The nanobody covers a patch of a MarR family winged helix-turn-helix transcriptional regulator from Aestuariivirga. This surface is built from several helices and the neighbouring strands, and mixes nonpolar spots with charged side chains.

Target sequence: MDKNQLIFRINRVVRAIEATSGLDELDISARAILSFIGEAETEQRTLNVSDVVKGPGFGTAPTVYSRLAELEKAGWIKCTPDPRDGRAKQVLLTALARRTYAKMSSEAQKLVAAQRA

Starting nanobody: EVQLLESGGGEVQPGGSLRLSCAASGFAVSTGVMSWYRQAPGKQREWVSTITIKGFTLYAESVKGRFTISRDNAKNTLYLQMSSLRAEDTAVYYCATEIPVRGGILGGGWSEYWGQGTLVTVKP

Every structure here is a prediction, and each verdict on binding is computed from those models, not measured. Numbering runs sequentially along each chain, with no antibody scheme, and residues are the nanobody's unless marked as the target's.

## Mutant 1

Swapping Gly108 to Pro in CDR3 leaves predicted binding about the same. Glycine only grazes target Cys79. Proline also brushes target Pro81 and Lys89 without settling against either, while Ile105 loses its packing with target Glu72. The starting design stays.

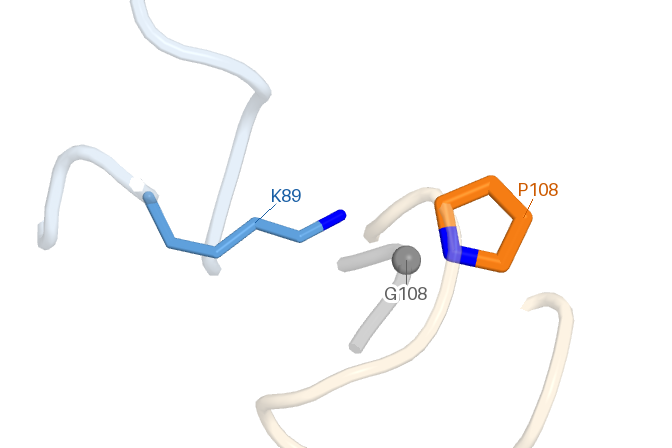
Gly108 to Pro near target Lys89, with the old residue gray, the new one orange and the target blue. Here and below, any dashes link polar atoms that lie close in one sampled model; some don't hold up in repeat predictions, and the text doesn't count them.

## Mutant 2

Together, Leu58 to Phe, Gly108 to Lys and Trp110 to Arg are predicted to diminish binding sharply. Leu58 originally rests against target Ser21, and Trp110 against target Glu72, Gly75 and Lys78. The mutant has no reliable pose. Adding positive charge near target Lys78 may hurt, but no swap can be singled out.

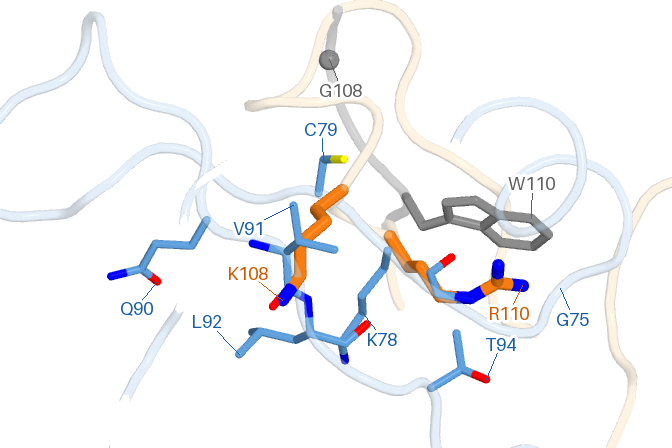
Trp110 to Arg and Gly108 to Lys, laid onto the earlier pose near target Gly75, Lys78 and Cys79.

## Mutant 3

Ile53 to Asp, in CDR2, is predicted to diminish binding greatly. Isoleucine sits against target Ala74, and with aspartate the nanobody cannot be placed confidently. A likely reason is that the carboxylate would shed water beside a methyl group that offers it no compensation.

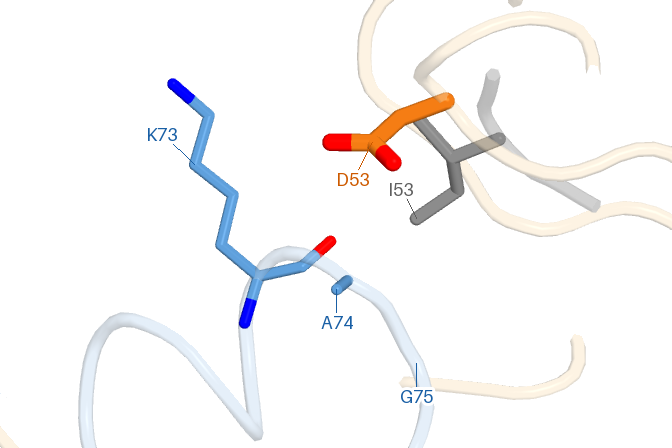
Ile53 to Asp beside target Lys73, Ala74 and Gly75.

## Mutant 4

Combining Phe56 to Trp, Gly107 to Lys and Gly108 to Thr strongly diminishes predicted binding. Phe56 lies across target Thr20, Ser21, Gly22 and Glu25, while the glycines hardly reach the target. No dependable pose emerges, so the effects of a larger ring and a less flexible CDR3 remain guesses.

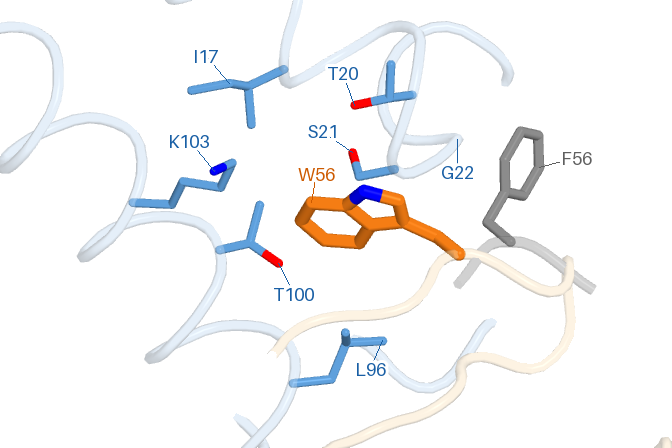
Phe56 to Trp near target Thr20, Ser21 and Gly22.

## Mutant 5

Ser35 to Thr, Leu58 to Phe and Leu106 to His are jointly predicted to diminish binding severely. Beforehand, Ser35 skims target Arg99, Leu58 meets target Ser21 and Leu106 leans on target Tyr65. Afterwards the pose is uncertain. Phe58 also appears in mutant 2, which makes it a suspect, though it is never tested alone.

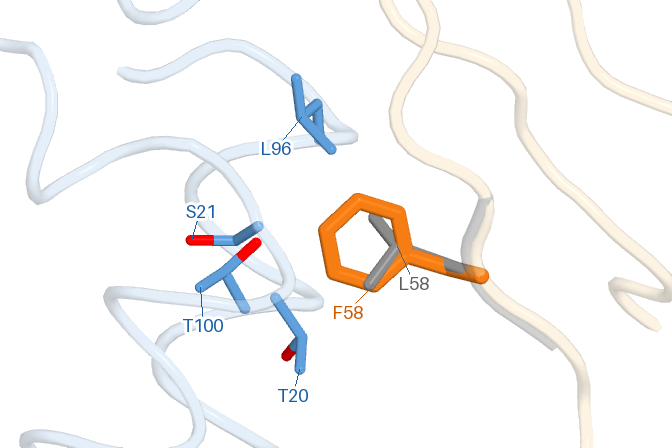
Leu58 to Phe near target Thr20, Ser21 and Leu96.

## Mutant 6

Phe56 to His is predicted to boost binding. This CDR2 ring still lies against target Thr20, Ser21, Gly22 and Glu25, but now hydrogen bonds to target Glu25 and the backbone of target Thr20. Leu58 also gains packing against that threonine. Histidine seems to suit this polar spot by keeping a flat ring while adding nitrogens that can bond. This becomes the best design so far.

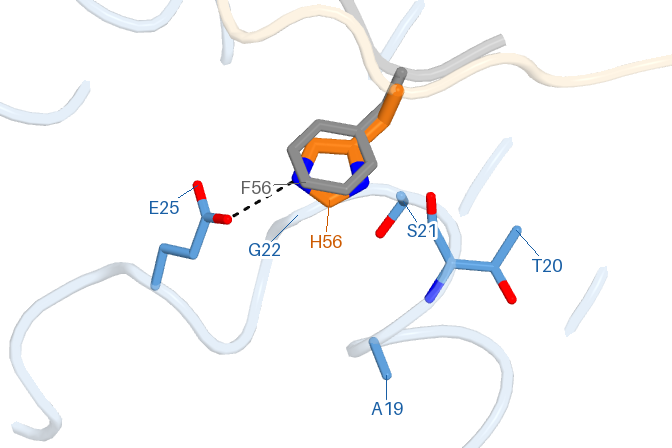
Phe56 to His with target Thr20, Ser21, Gly22 and Glu25.

## Mutant 7

Changing Val33 to Leu in CDR1 diminishes predicted binding. Valine contacts target Leu96, and leucine keeps that contact while also reaching target Gly75. The contacts alone don't explain the loss, though the longer side chain may fit awkwardly.

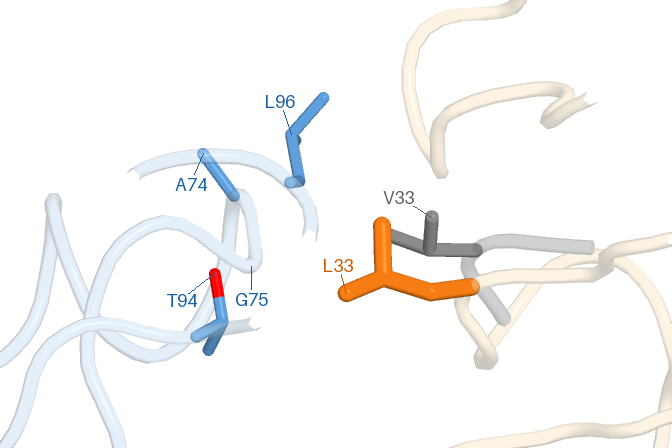
Val33 to Leu beside target Gly75 and Leu96.

## Mutant 8

With Leu58 to Thr, Glu98 to Asp and Gly104 to Lys, predicted binding is greatly diminished. In the best design so far, Leu58 touches target Thr20 and Ser21, and Gly104 grazes target Glu72. Glu98 forms a salt bridge with target Lys78 and a hydrogen bond to the backbone of target Ala95. The shorter aspartate might not reach both, but three swaps and no trustworthy pose leave the cause open.

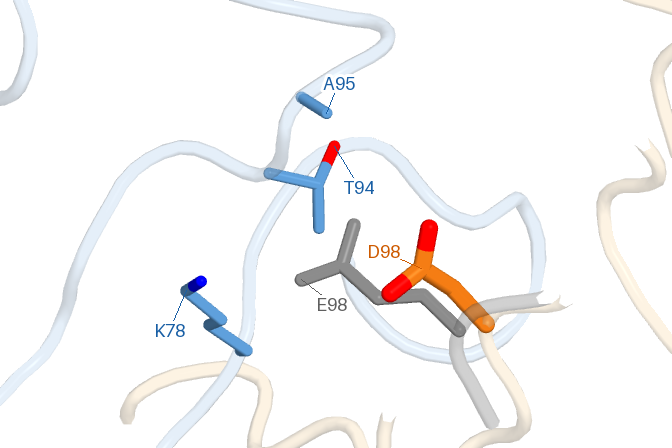
Glu98 to Asp, laid onto the earlier pose beside target Lys78, Thr94 and Ala95.

## Mutant 9

Trp110 to Asn makes little difference to predicted binding. Both side chains rest against target Lys78, and asparagine adds a hydrogen bond to the backbone of target Cys79. That bond may offset the loss of the large ring. Trp110 is retained.

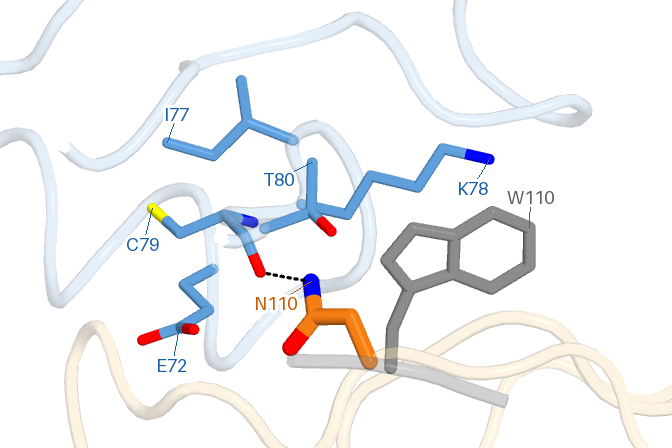
Trp110 to Asn near target Lys78 and Cys79.

## Mutant 10

Val33 to Trp is predicted to diminish binding drastically. Valine's contact with target Leu96 gives way to a complex with no convincing pose. Taken with the leucine result, this suggests a tight space where the penalty grows with side chain size.

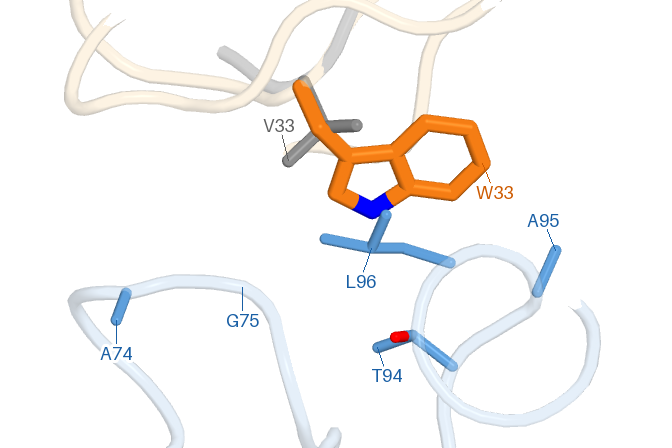
Val33 to Trp near target Gly75, Thr94 and Leu96.

## Mutant 11

The swap of His56 to Leu is expected to diminish binding. Leucine still touches target Thr20 and Ser21 but cannot make histidine's hydrogen bonds, and the nanobody shifts. Thr52 and Lys54 gain bonds to the target backbone, yet Tyr37 loses its bond to target Arg99, Thr52 leaves target Leu96 and Ile53 leaves target Ala74. His56 may therefore help position the wider interface.

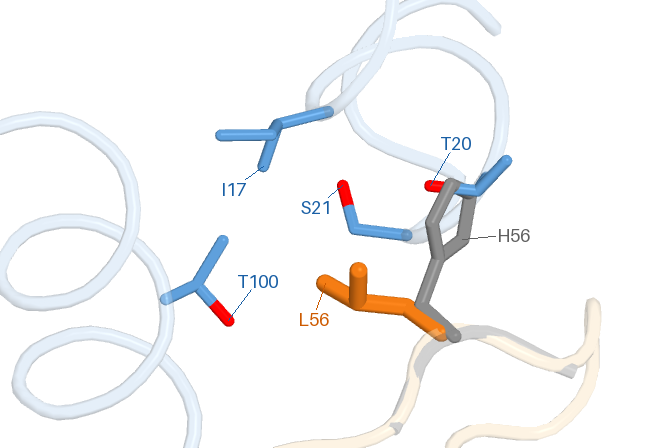
His56 to Leu near target Thr20 and Ser21, with the old binder laid onto the new pose.

## Mutant 12

Glu98 to Lys steeply diminishes predicted binding. This CDR3 glutamate pairs with target Lys78 and accepts a hydrogen bond from the backbone of target Ala95. Lysine can fill neither role and probably repels target Lys78, consistent with the lack of a reliable pose.

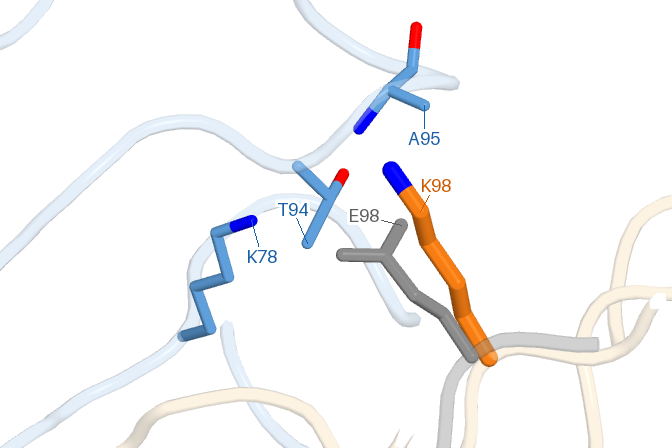
Glu98 to Lys, laid onto the earlier pose beside target Lys78, Thr94 and Ala95.

## Mutant 13

Ile53 to Val is predicted to boost binding greatly. Valine sits against target Ala74 as isoleucine does, and His56 loses its packing with target Thr20, so the contacts don't account for the gain. Given the aspartate result, the site may prefer something both nonpolar and compact. Val53 joins His56 in the best design so far.

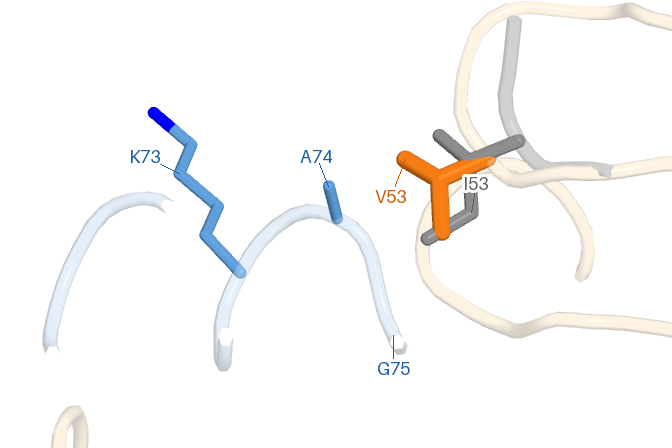
Ile53 to Val beside target Lys73, Ala74 and Gly75.

## Mutant 14

The combination of Thr52 to Phe, Leu106 to His and Gly108 to Gln is predicted to diminish binding sharply. Thr52 lies against target Leu96, whereas the two CDR3 residues make only glancing contacts. The mutant cannot be placed with confidence. Phe52 might crowd the interface, and His106 recurs from mutant 5, but neither is isolated.

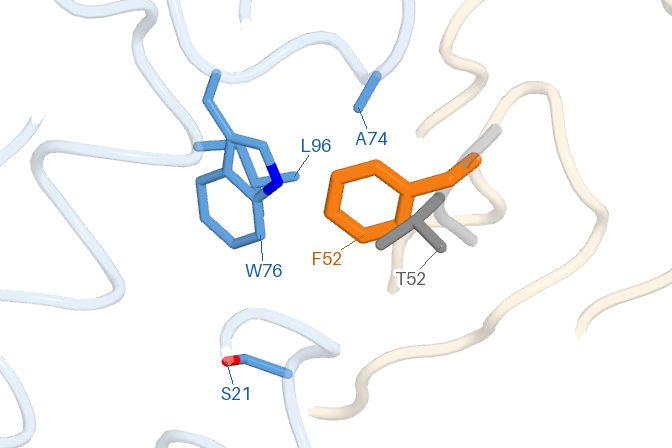
Thr52 to Phe near target Ser21, Ala74, Trp76 and Leu96.

## Mutant 15

Three CDR3 swaps, Ile105 to Val, Gly107 to Ser and Gly109 to Thr, together boost predicted binding. The old residues at most brush the target. Now Val105 settles against target Ala69, Thr109 meets target Pro81 and Ser107 grazes target Lys89. Trp110 also gains a hydrogen bond to target Glu72. The loop appears better seated as a whole, and all three swaps carry forward.

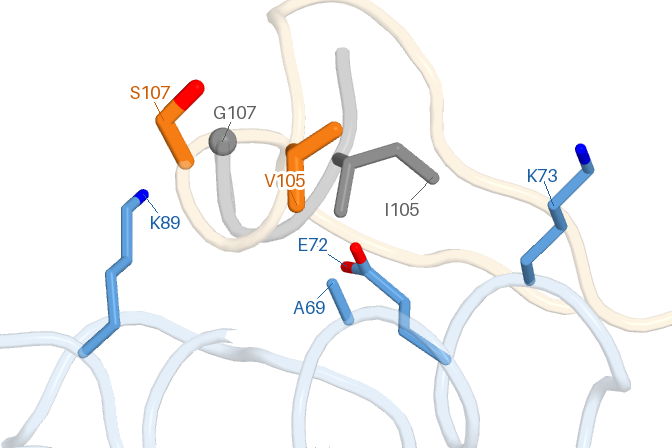
Ile105 to Val and Gly107 to Ser with target Ala69, Glu72 and Lys89.

## Mutant 16

Predicted binding holds roughly steady with Thr109 to Ile. Threonine's contact with target Pro81 disappears and isoleucine finds no lasting partner. Elsewhere, Glu98 gains packing against target Lys78 while Trp110 loses it against target Cys79. Thr109 stays.

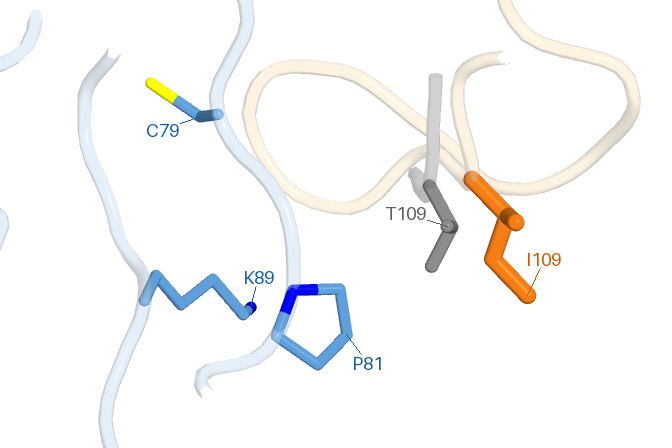
Thr109 to Ile near target Cys79, Pro81 and Lys89.

## Mutant 17

Thr109 to Gln leaves predicted binding essentially unchanged. Glutamine also gives up target Pro81 without a stable replacement, so that contact looks dispensable and is unlikely to explain mutant 15 by itself. The best design so far keeps threonine.

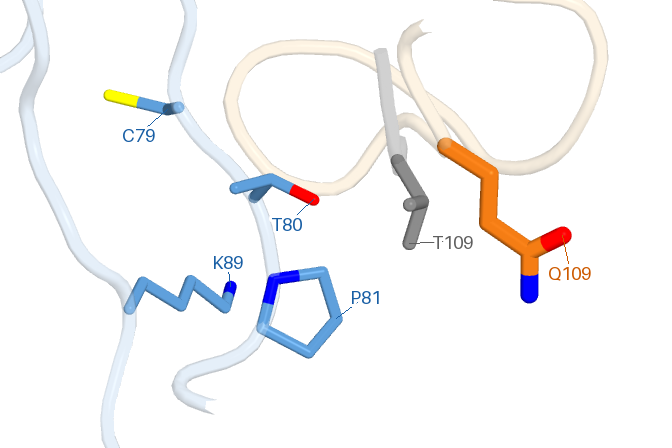
Thr109 to Gln near target Cys79, Thr80, Pro81 and Lys89.

## Mutant 18

Trp110 to His is predicted to diminish binding. Both residues lie against target Glu72 and Lys78 and pair backbone to backbone with target Cys79. Histidine adds another bond to that backbone, but loses the packing against the cysteine and the hydrogen bond to target Glu72. Tryptophan gains the latter only in mutant 15, which may explain why asparagine is tolerated in the earlier loop.

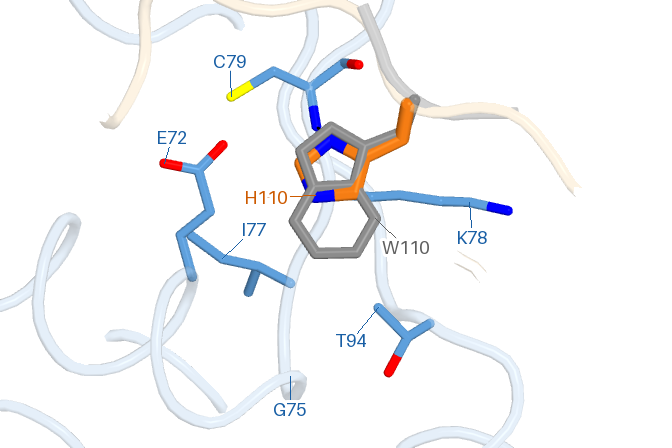
Trp110 to His with target Glu72, Lys78 and Cys79.

## The overall best

Mutant 15 is the best design, with predicted binding far above that of the start. It carries Ile53 to Val, Phe56 to His, Ile105 to Val, Gly107 to Ser and Gly109 to Thr.

Final nanobody: EVQLLESGGGEVQPGGSLRLSCAASGFAVSTGVMSWYRQAPGKQREWVSTITVKGHTLYAESVKGRFTISRDNAKNTLYLQMSSLRAEDTAVYYCATEIPVRGGVLSGTWSEYWGQGTLVTVKP

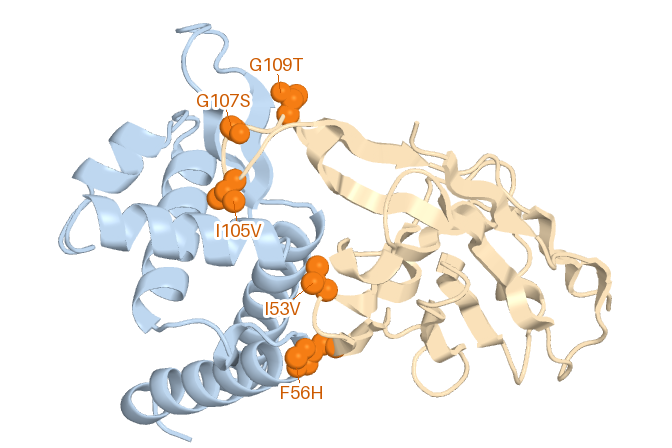
The final complex, with the target pale blue, the binder pale orange and side chains that differ from the start as orange spheres.

## What this target wants

The predictions favor compact nonpolar side chains at two spots: Val33 against target Gly75 and Leu96, and Val53 against target Ala74. Polar spots call for matching partners, namely a hydrogen bonding ring, His56, at target Glu25, and an acidic Glu98 at target Lys78. Tyr37, Trp47 and Thr50 engage target Arg99, and Glu61 pairs with target Lys103, though no swap tests them.

In CDR3, the models favor Val105, Ser107 and Thr109 as a set, with Trp110 spanning target Glu72, Lys78 and Cys79. Position 109 tolerates other residues, and position 108 accepts proline in the starting loop. Thr52, Leu58 and Leu106 all contribute packing and are sensible to keep, although they are only changed in combinations. The clearest things to avoid, by these predictions, are extra bulk at 33, an acid at 53, a purely nonpolar side chain at 56, a positive charge at 98 and histidine at 110 in the final loop.